# Mutating a minibinder against a DUF2442 protein

The target is a bacterial DUF2442 domain-containing protein.

Target sequence: MQRSNTPPPDVKAVRITEKRLTFDLEDGRTISVPLACYPTLMLATPRERAHFEICHSSVHWPKLDCDISSDGLLRGAPEARKYAEKAWRNRCHPAPRLIPEMAGKA

Starting minibinder sequence: RFKKFRKLSPNAKDMVMDVLKEMRKMPGKKPTEDDAYVALERHYGYPGPSKERKERAVKAIMELL

Here is the predicted structure of the unmutated complex.
């Protein structure tokens, strides 16, 4: 069975830098992981990262369609490959006016 | 129609469809919400959605079965 019998700790606060994702937990622990483990967050703008909702033991980023739980961070689990690959695909083609879209590389 | 499925985020819809595909291959028994939950956990990898969002996805799976 994949369900946990012990409820995961509630999230008190979320902090994101360019390199780290940090949850402060209601049980007093702080857990910090490399942001590179979560390409959806790593590749997002600061505004997108800052727009989140804490719901008990999980944090949801509505603009990114991303959910991260305290249980997942405590286990050291990275973002699911399916969603990480989607994030990289969505950001591989930057706006042409600053970095021409891959036209010279295709 | 399929009101629970239609309310899901795009990533949740993708996962529900993957889980449905797997569950429709299961031999001979009626799928339960626990079966959907186990299948969903297998497919999400981690750090997947909150328990509440997983329950919504399970309801959507049961709606589509």

All structures here are computed, and every effect on binding is an estimate that no experiment has tested.

Design 1. For the variant with N11M in the binder's second helix and R53L in its fourth, we'd expect weaker binding than for the starting sequence, our first baseline. Neither binder can be placed reliably on the target, so contacts cannot explain the cost of making these polar positions hydrophobic.

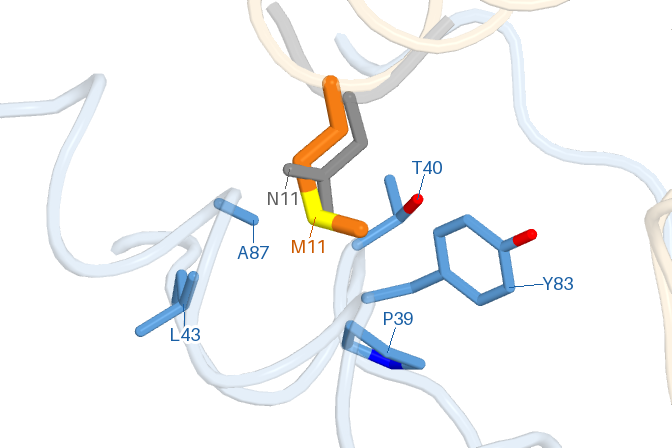
N11M near target P39, T40, L43, Y83 and A87, with the old binder laid onto the new pose (old side chain gray, new orange, target blue). Throughout, dashed lines are the polar contacts of just the one model drawn; a bond that most other predictions lack is treated as absent in the text.

Design 2. With G48K, in the loop between its third and fourth helices, the binder is predicted to underperform the baseline. A flexible glycine becomes a long, charged lysine, but the pose is uncertain both before and after, leaving the cause open.

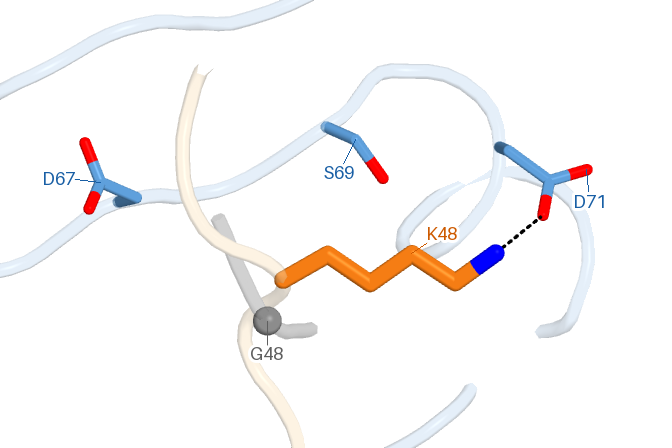
G48K beside target D67, S69 and D71.

Design 3. P47T changes the neighboring loop position, and the modeled interaction benefits greatly. The binder now has a well-defined pose, in which T47 hydrogen-bonds to the backbone of target S69. Threonine adds a hydroxyl and lifts proline's restriction on the backbone, either of which may help the loop fit. This becomes the baseline.

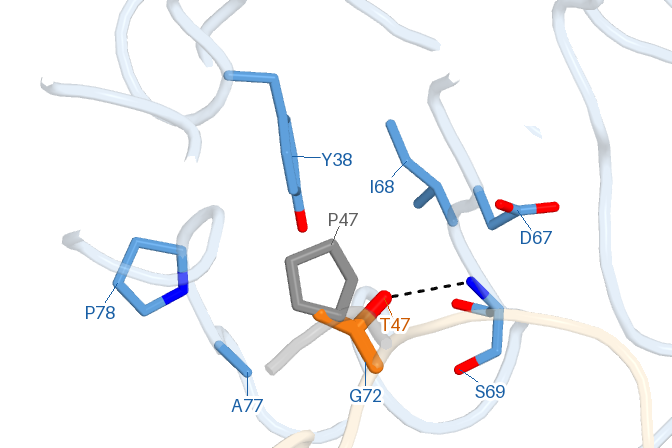
P47T among target Y38, D67, I68, S69, G72, A77 and P78.

Design 4. With Y46S introduced in the same loop, predicted affinity falls. The tyrosine rests against target R75 while its backbone hydrogen-bonds to target S69 and G72. Serine only grazes target R75 and A77, and binder T47 loses its bond to target S69. The ring probably helps seat the surrounding loop.

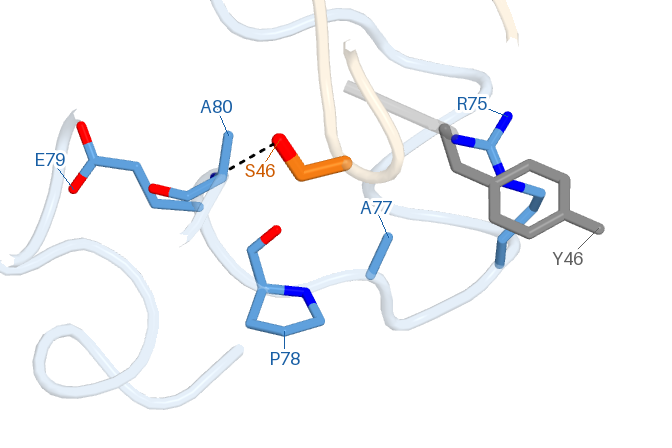
Y46S near target R75, A77, P78, E79 and A80, with the old binder overlaid on the new pose.

Design 5. For D14P in the second helix plus E41K in the third, we'd expect much weaker binding than the baseline's. Binder D14 forms a salt bridge with target K86, whereas binder E41 has no consistent partner. The variant has no reliable pose. Losing the bridge and putting proline in a helix are plausible causes, though the charge reversal could contribute.

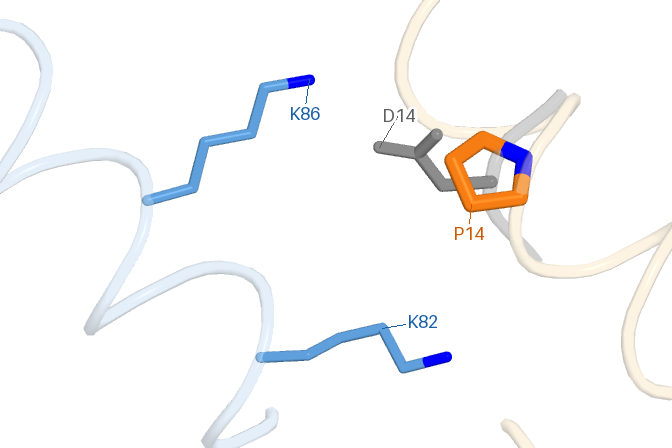
D14P beside target K82 and K86.

Design 6. With the loop mutation P49V, the binder is predicted to outperform the baseline. Proline lies against target D67, while valine only brushes target D67, S69 and Y83, so the gain likely comes from an accompanying shift in pose. Binder Y46, T47 and G48 give up hydrogen bonds to target S69 or S58. In exchange, binder D14 meets target K82, binder Y44 meets target A80, and the binder's G45 backbone bonds to target R75. P49V joins P47T in the baseline.

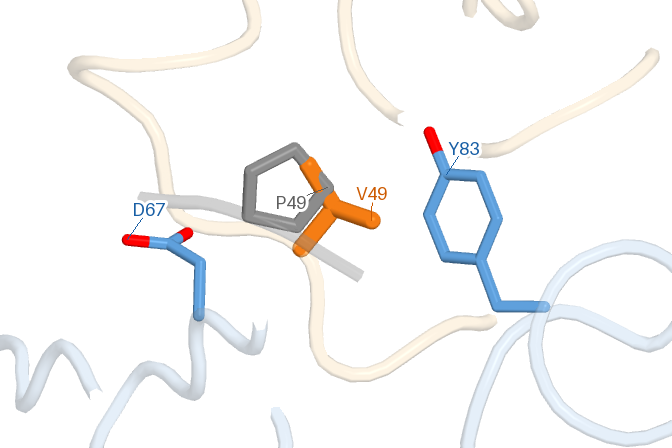
P49V near target D67 and Y83, with the old binder overlaid on the new pose.

Design 7. Y37F in the third helix comes with Y46R in the loop, and the modeled interaction suffers. Position 37 makes no lasting contact in either form. Binder Y46 lies along target R75 through P78 and hydrogen-bonds to the target backbone at R75 and G76, while arginine only skims that stretch. This suggests the tyrosine matters, although the paired mutations prevent a firm assignment.

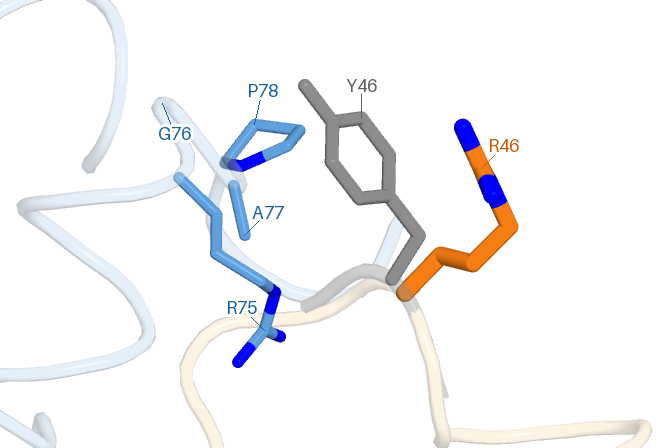
Y46R beside target R75, G76, A77 and P78.

Design 8. With L40V in the third helix, predicted affinity falls sharply. Neither side chain steadily touches the target, yet binder Y46 loses its packing against target R75 and its bond to target G76, and binder G48 loses a bond to target S69. The shorter, beta-branched valine may disturb the helix that supports the loop.

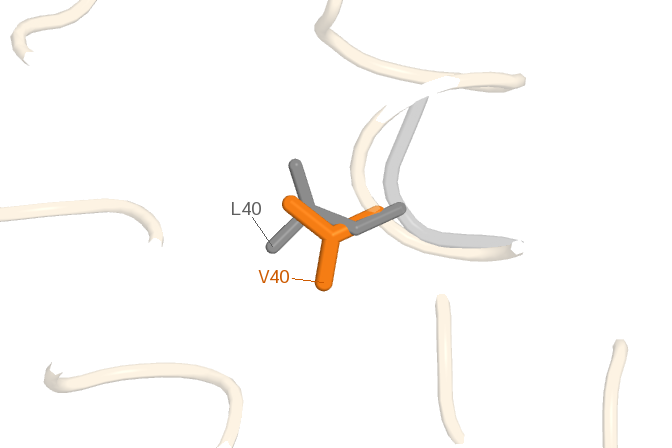
L40V, with no target residue near enough to draw.

Design 9. For N11D in the second helix, we'd expect far weaker binding than the baseline's. Binder N11 nestles against target D65 and Y83 and hydrogen-bonds to both through its backbone. Its side chain bonds to target K86 and the target's D65 backbone. With aspartate, the pose becomes uncertain. It has a similar shape but lacks the amide's donor group, and its charge may repel target D65.

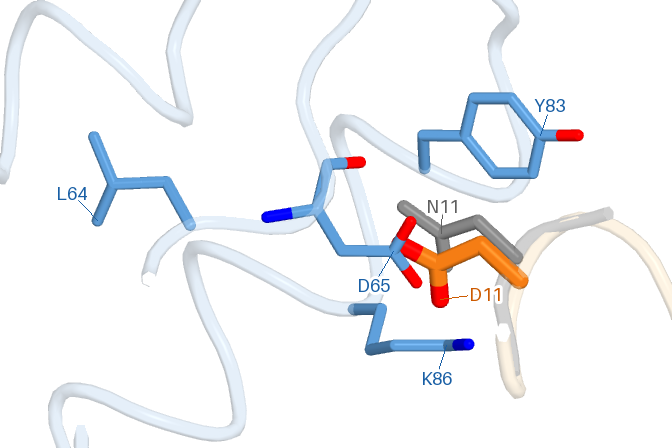
N11D near target L64, D65, Y83 and K86, with the variant laid onto the earlier pose.

Design 10. Carrying T47F in the loop, the binder is predicted to underperform the baseline. Like threonine, phenylalanine touches target A80 and bonds through its backbone to target R75, and it also reaches target E79 and A106. However, binder Y44 leaves target A80, and binder Y46 trades its side-chain bonds to target R75 and G76 for a backbone bond to R75. The extra bulk seems to unsettle its neighbors.

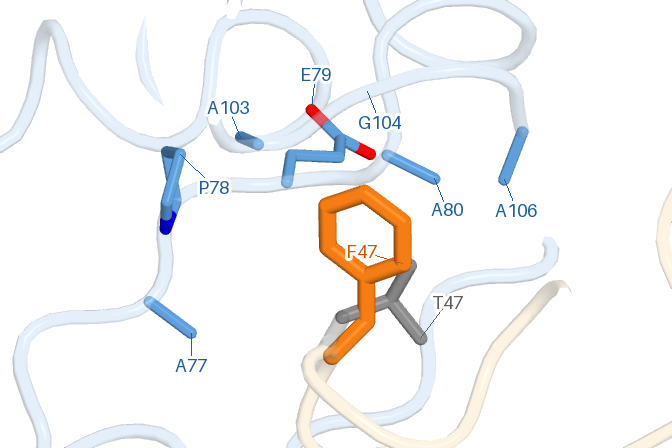
T47F among target A77, P78, E79, A80 and A106.

Design 11. S9Y alters the loop before the second helix, and the modeled interaction suffers badly. Serine hydrogen-bonds to target D65, whereas the tyrosine variant finds no dependable pose. Both have a hydroxyl, but tyrosine's sits beyond a large ring that probably cannot fit here.

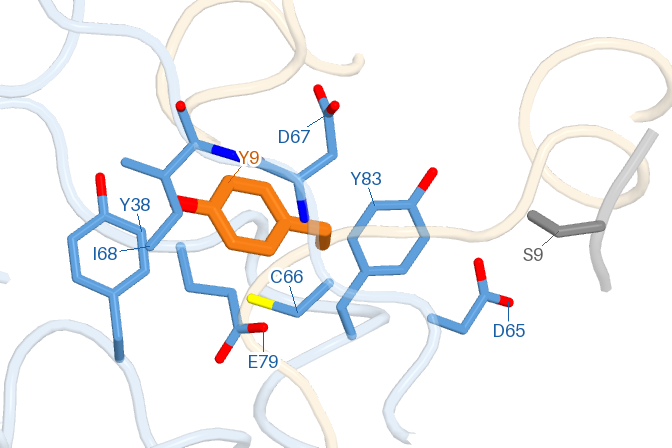
S9Y near target Y38, D65, D67 and Y83, with the variant laid onto the earlier pose.

Design 12. With D14E and D18Q in the second helix, predicted affinity drops steeply. Binder E14 preserves aspartate's packing against target K82 and salt bridge to target K86. Binder D18 both leans on and forms a salt bridge with target K82, which neutral glutamine hardly reaches. Binder Y46 also loses its bonds to target R75 and G76. The missing charge is a likely cause, but neither mutation is tested alone.

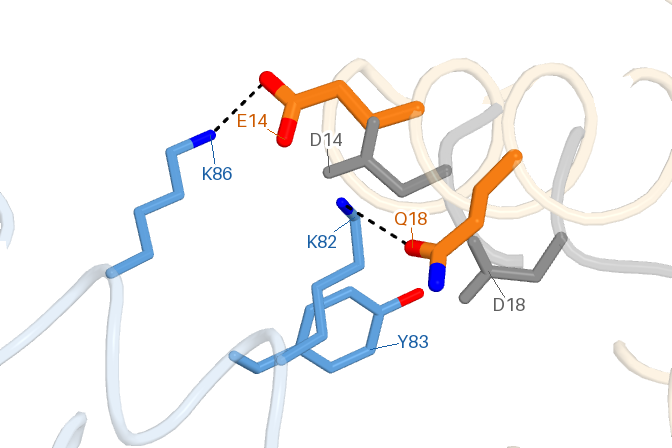
D14E and D18Q beside target K82, Y83 and K86.

Design 13. For N11G in the second helix, we'd expect weaker binding than the baseline's. Glycine keeps the backbone bonds to target D65 and Y83 but loses asparagine's packing and side-chain bonds. New links from binder E52 and R53 to target S58, D65 and D67 apparently fail to compensate.

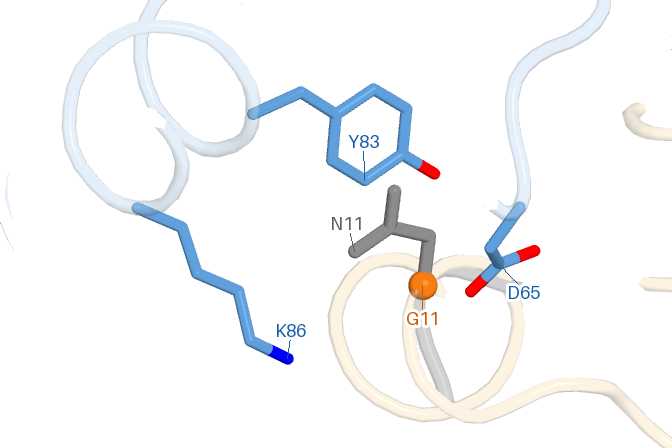
N11G beside target D65, Y83 and K86.

Design 14. With N11H at the same site, the binder is predicted to trail the baseline. Histidine reproduces asparagine's contacts with target D65 and Y83 but misses the hydrogen bond to target K86. Asparagine may suit this spot because its compact amide can donate to the target backbone while accepting from the lysine.

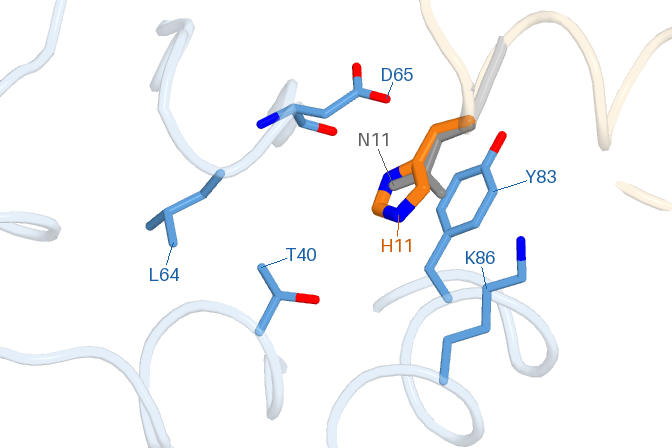
N11H among target T40, L64, D65, Y83 and K86.

Design 15. T47M goes into the loop, and the modeled interaction suffers heavily. Methionine still touches target A80, but the backbone bond to target R75 disappears. So do the bonds from binder G45 and Y46 to the target's R75–G76 segment. As with phenylalanine, a larger hydrophobic residue appears to pull the loop out of position.

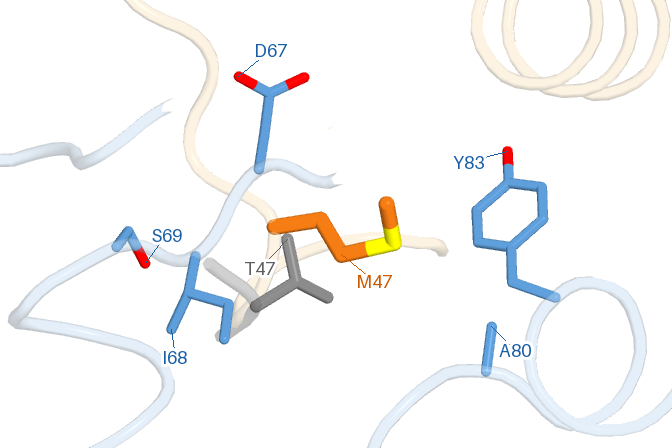
T47M near target D67, I68, S69, A80 and Y83, with the old binder overlaid on the new pose.

Design 16. With G48A in the loop and E55W in the fourth helix, predicted affinity rises. Alanine retains glycine's backbone bonds to target S69 and P78 and adds packing against target Y38, I68 and A77. Binder R53 moves its salt bridge from target D65 to D67 and engages target H60. Position 55 has no consistent contact before or after. A methyl group filling a small hydrophobic pocket is an appealing explanation, but its effect cannot be separated from that of E55W. Both mutations enter the baseline.

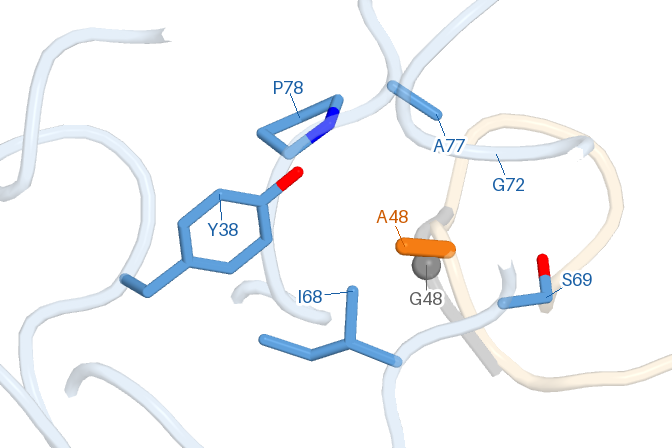
G48A among target Y38, I68, S69, G72, A77 and P78.

Design 17. For R53Y in the fourth helix, we'd expect weaker binding than the baseline's. Arginine lies against target H60 and D67, hydrogen-bonding to the first and forming a salt bridge with the second. Tyrosine retains only the packing against D67, suggesting that this site favors a long, positively charged side chain.

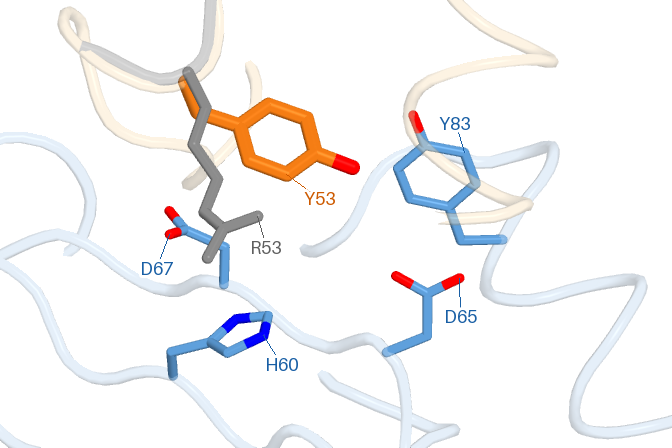
R53Y beside target H60, D65, D67 and Y83.

The best overall is design 16, which carries P47T, G48A, P49V and E55W. It has a confidently modeled interface and is predicted to bind far better than the starting sequence.

Final sequence: RFKKFRKLSPNAKDMVMDVLKEMRKMPGKKPTEDDAYVALERHYGYTAVSKERKWRAVKAIMELL

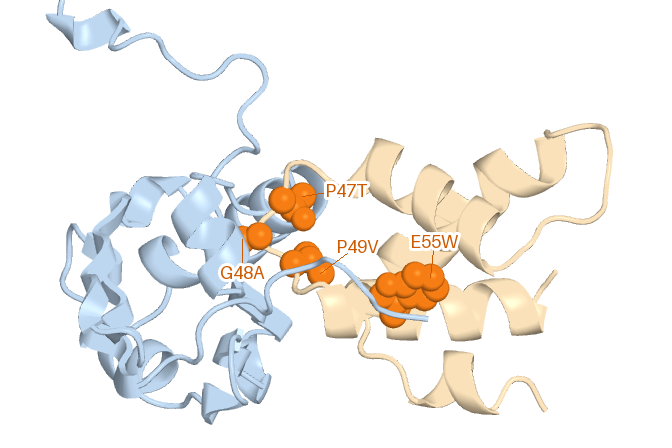
The whole final complex, with the target pale blue, the binder pale orange and side chains that differ from the start as orange spheres.

For this target, the predictions favor a closely fitted binder loop with polar anchors on either side. Aromatic side chains supply packing: binder Y44 rests on target A80 and Y83, while binder Y46 ends up against target P78 and A80, bonded to the target's R81 backbone. Compact residues suit the next positions, with binder T47 touching target A80 and binder A48 tucked against target Y38, I68 and A77. Their backbones bond to target R75, S69 and P78, and binder S50 bonds to target D67.

The favored anchors are a small hydroxyl at binder position 9 for target D65, and asparagine at 11 for target D65, Y83 and K86. Aspartates at binder 14 and 18 pair with target K86 and K82, and arginine at binder 53 engages target H60 and D67.

The predictions argue against bulky residues at binder 9 or 47, prolines at 47 or 49, and replacing binder N11, Y46 or R53. Paired mutations suggest leaving the second helix's aspartates alone too. They also favor keeping binder L40, since even a residue with no steady target contact may hold the interface in shape.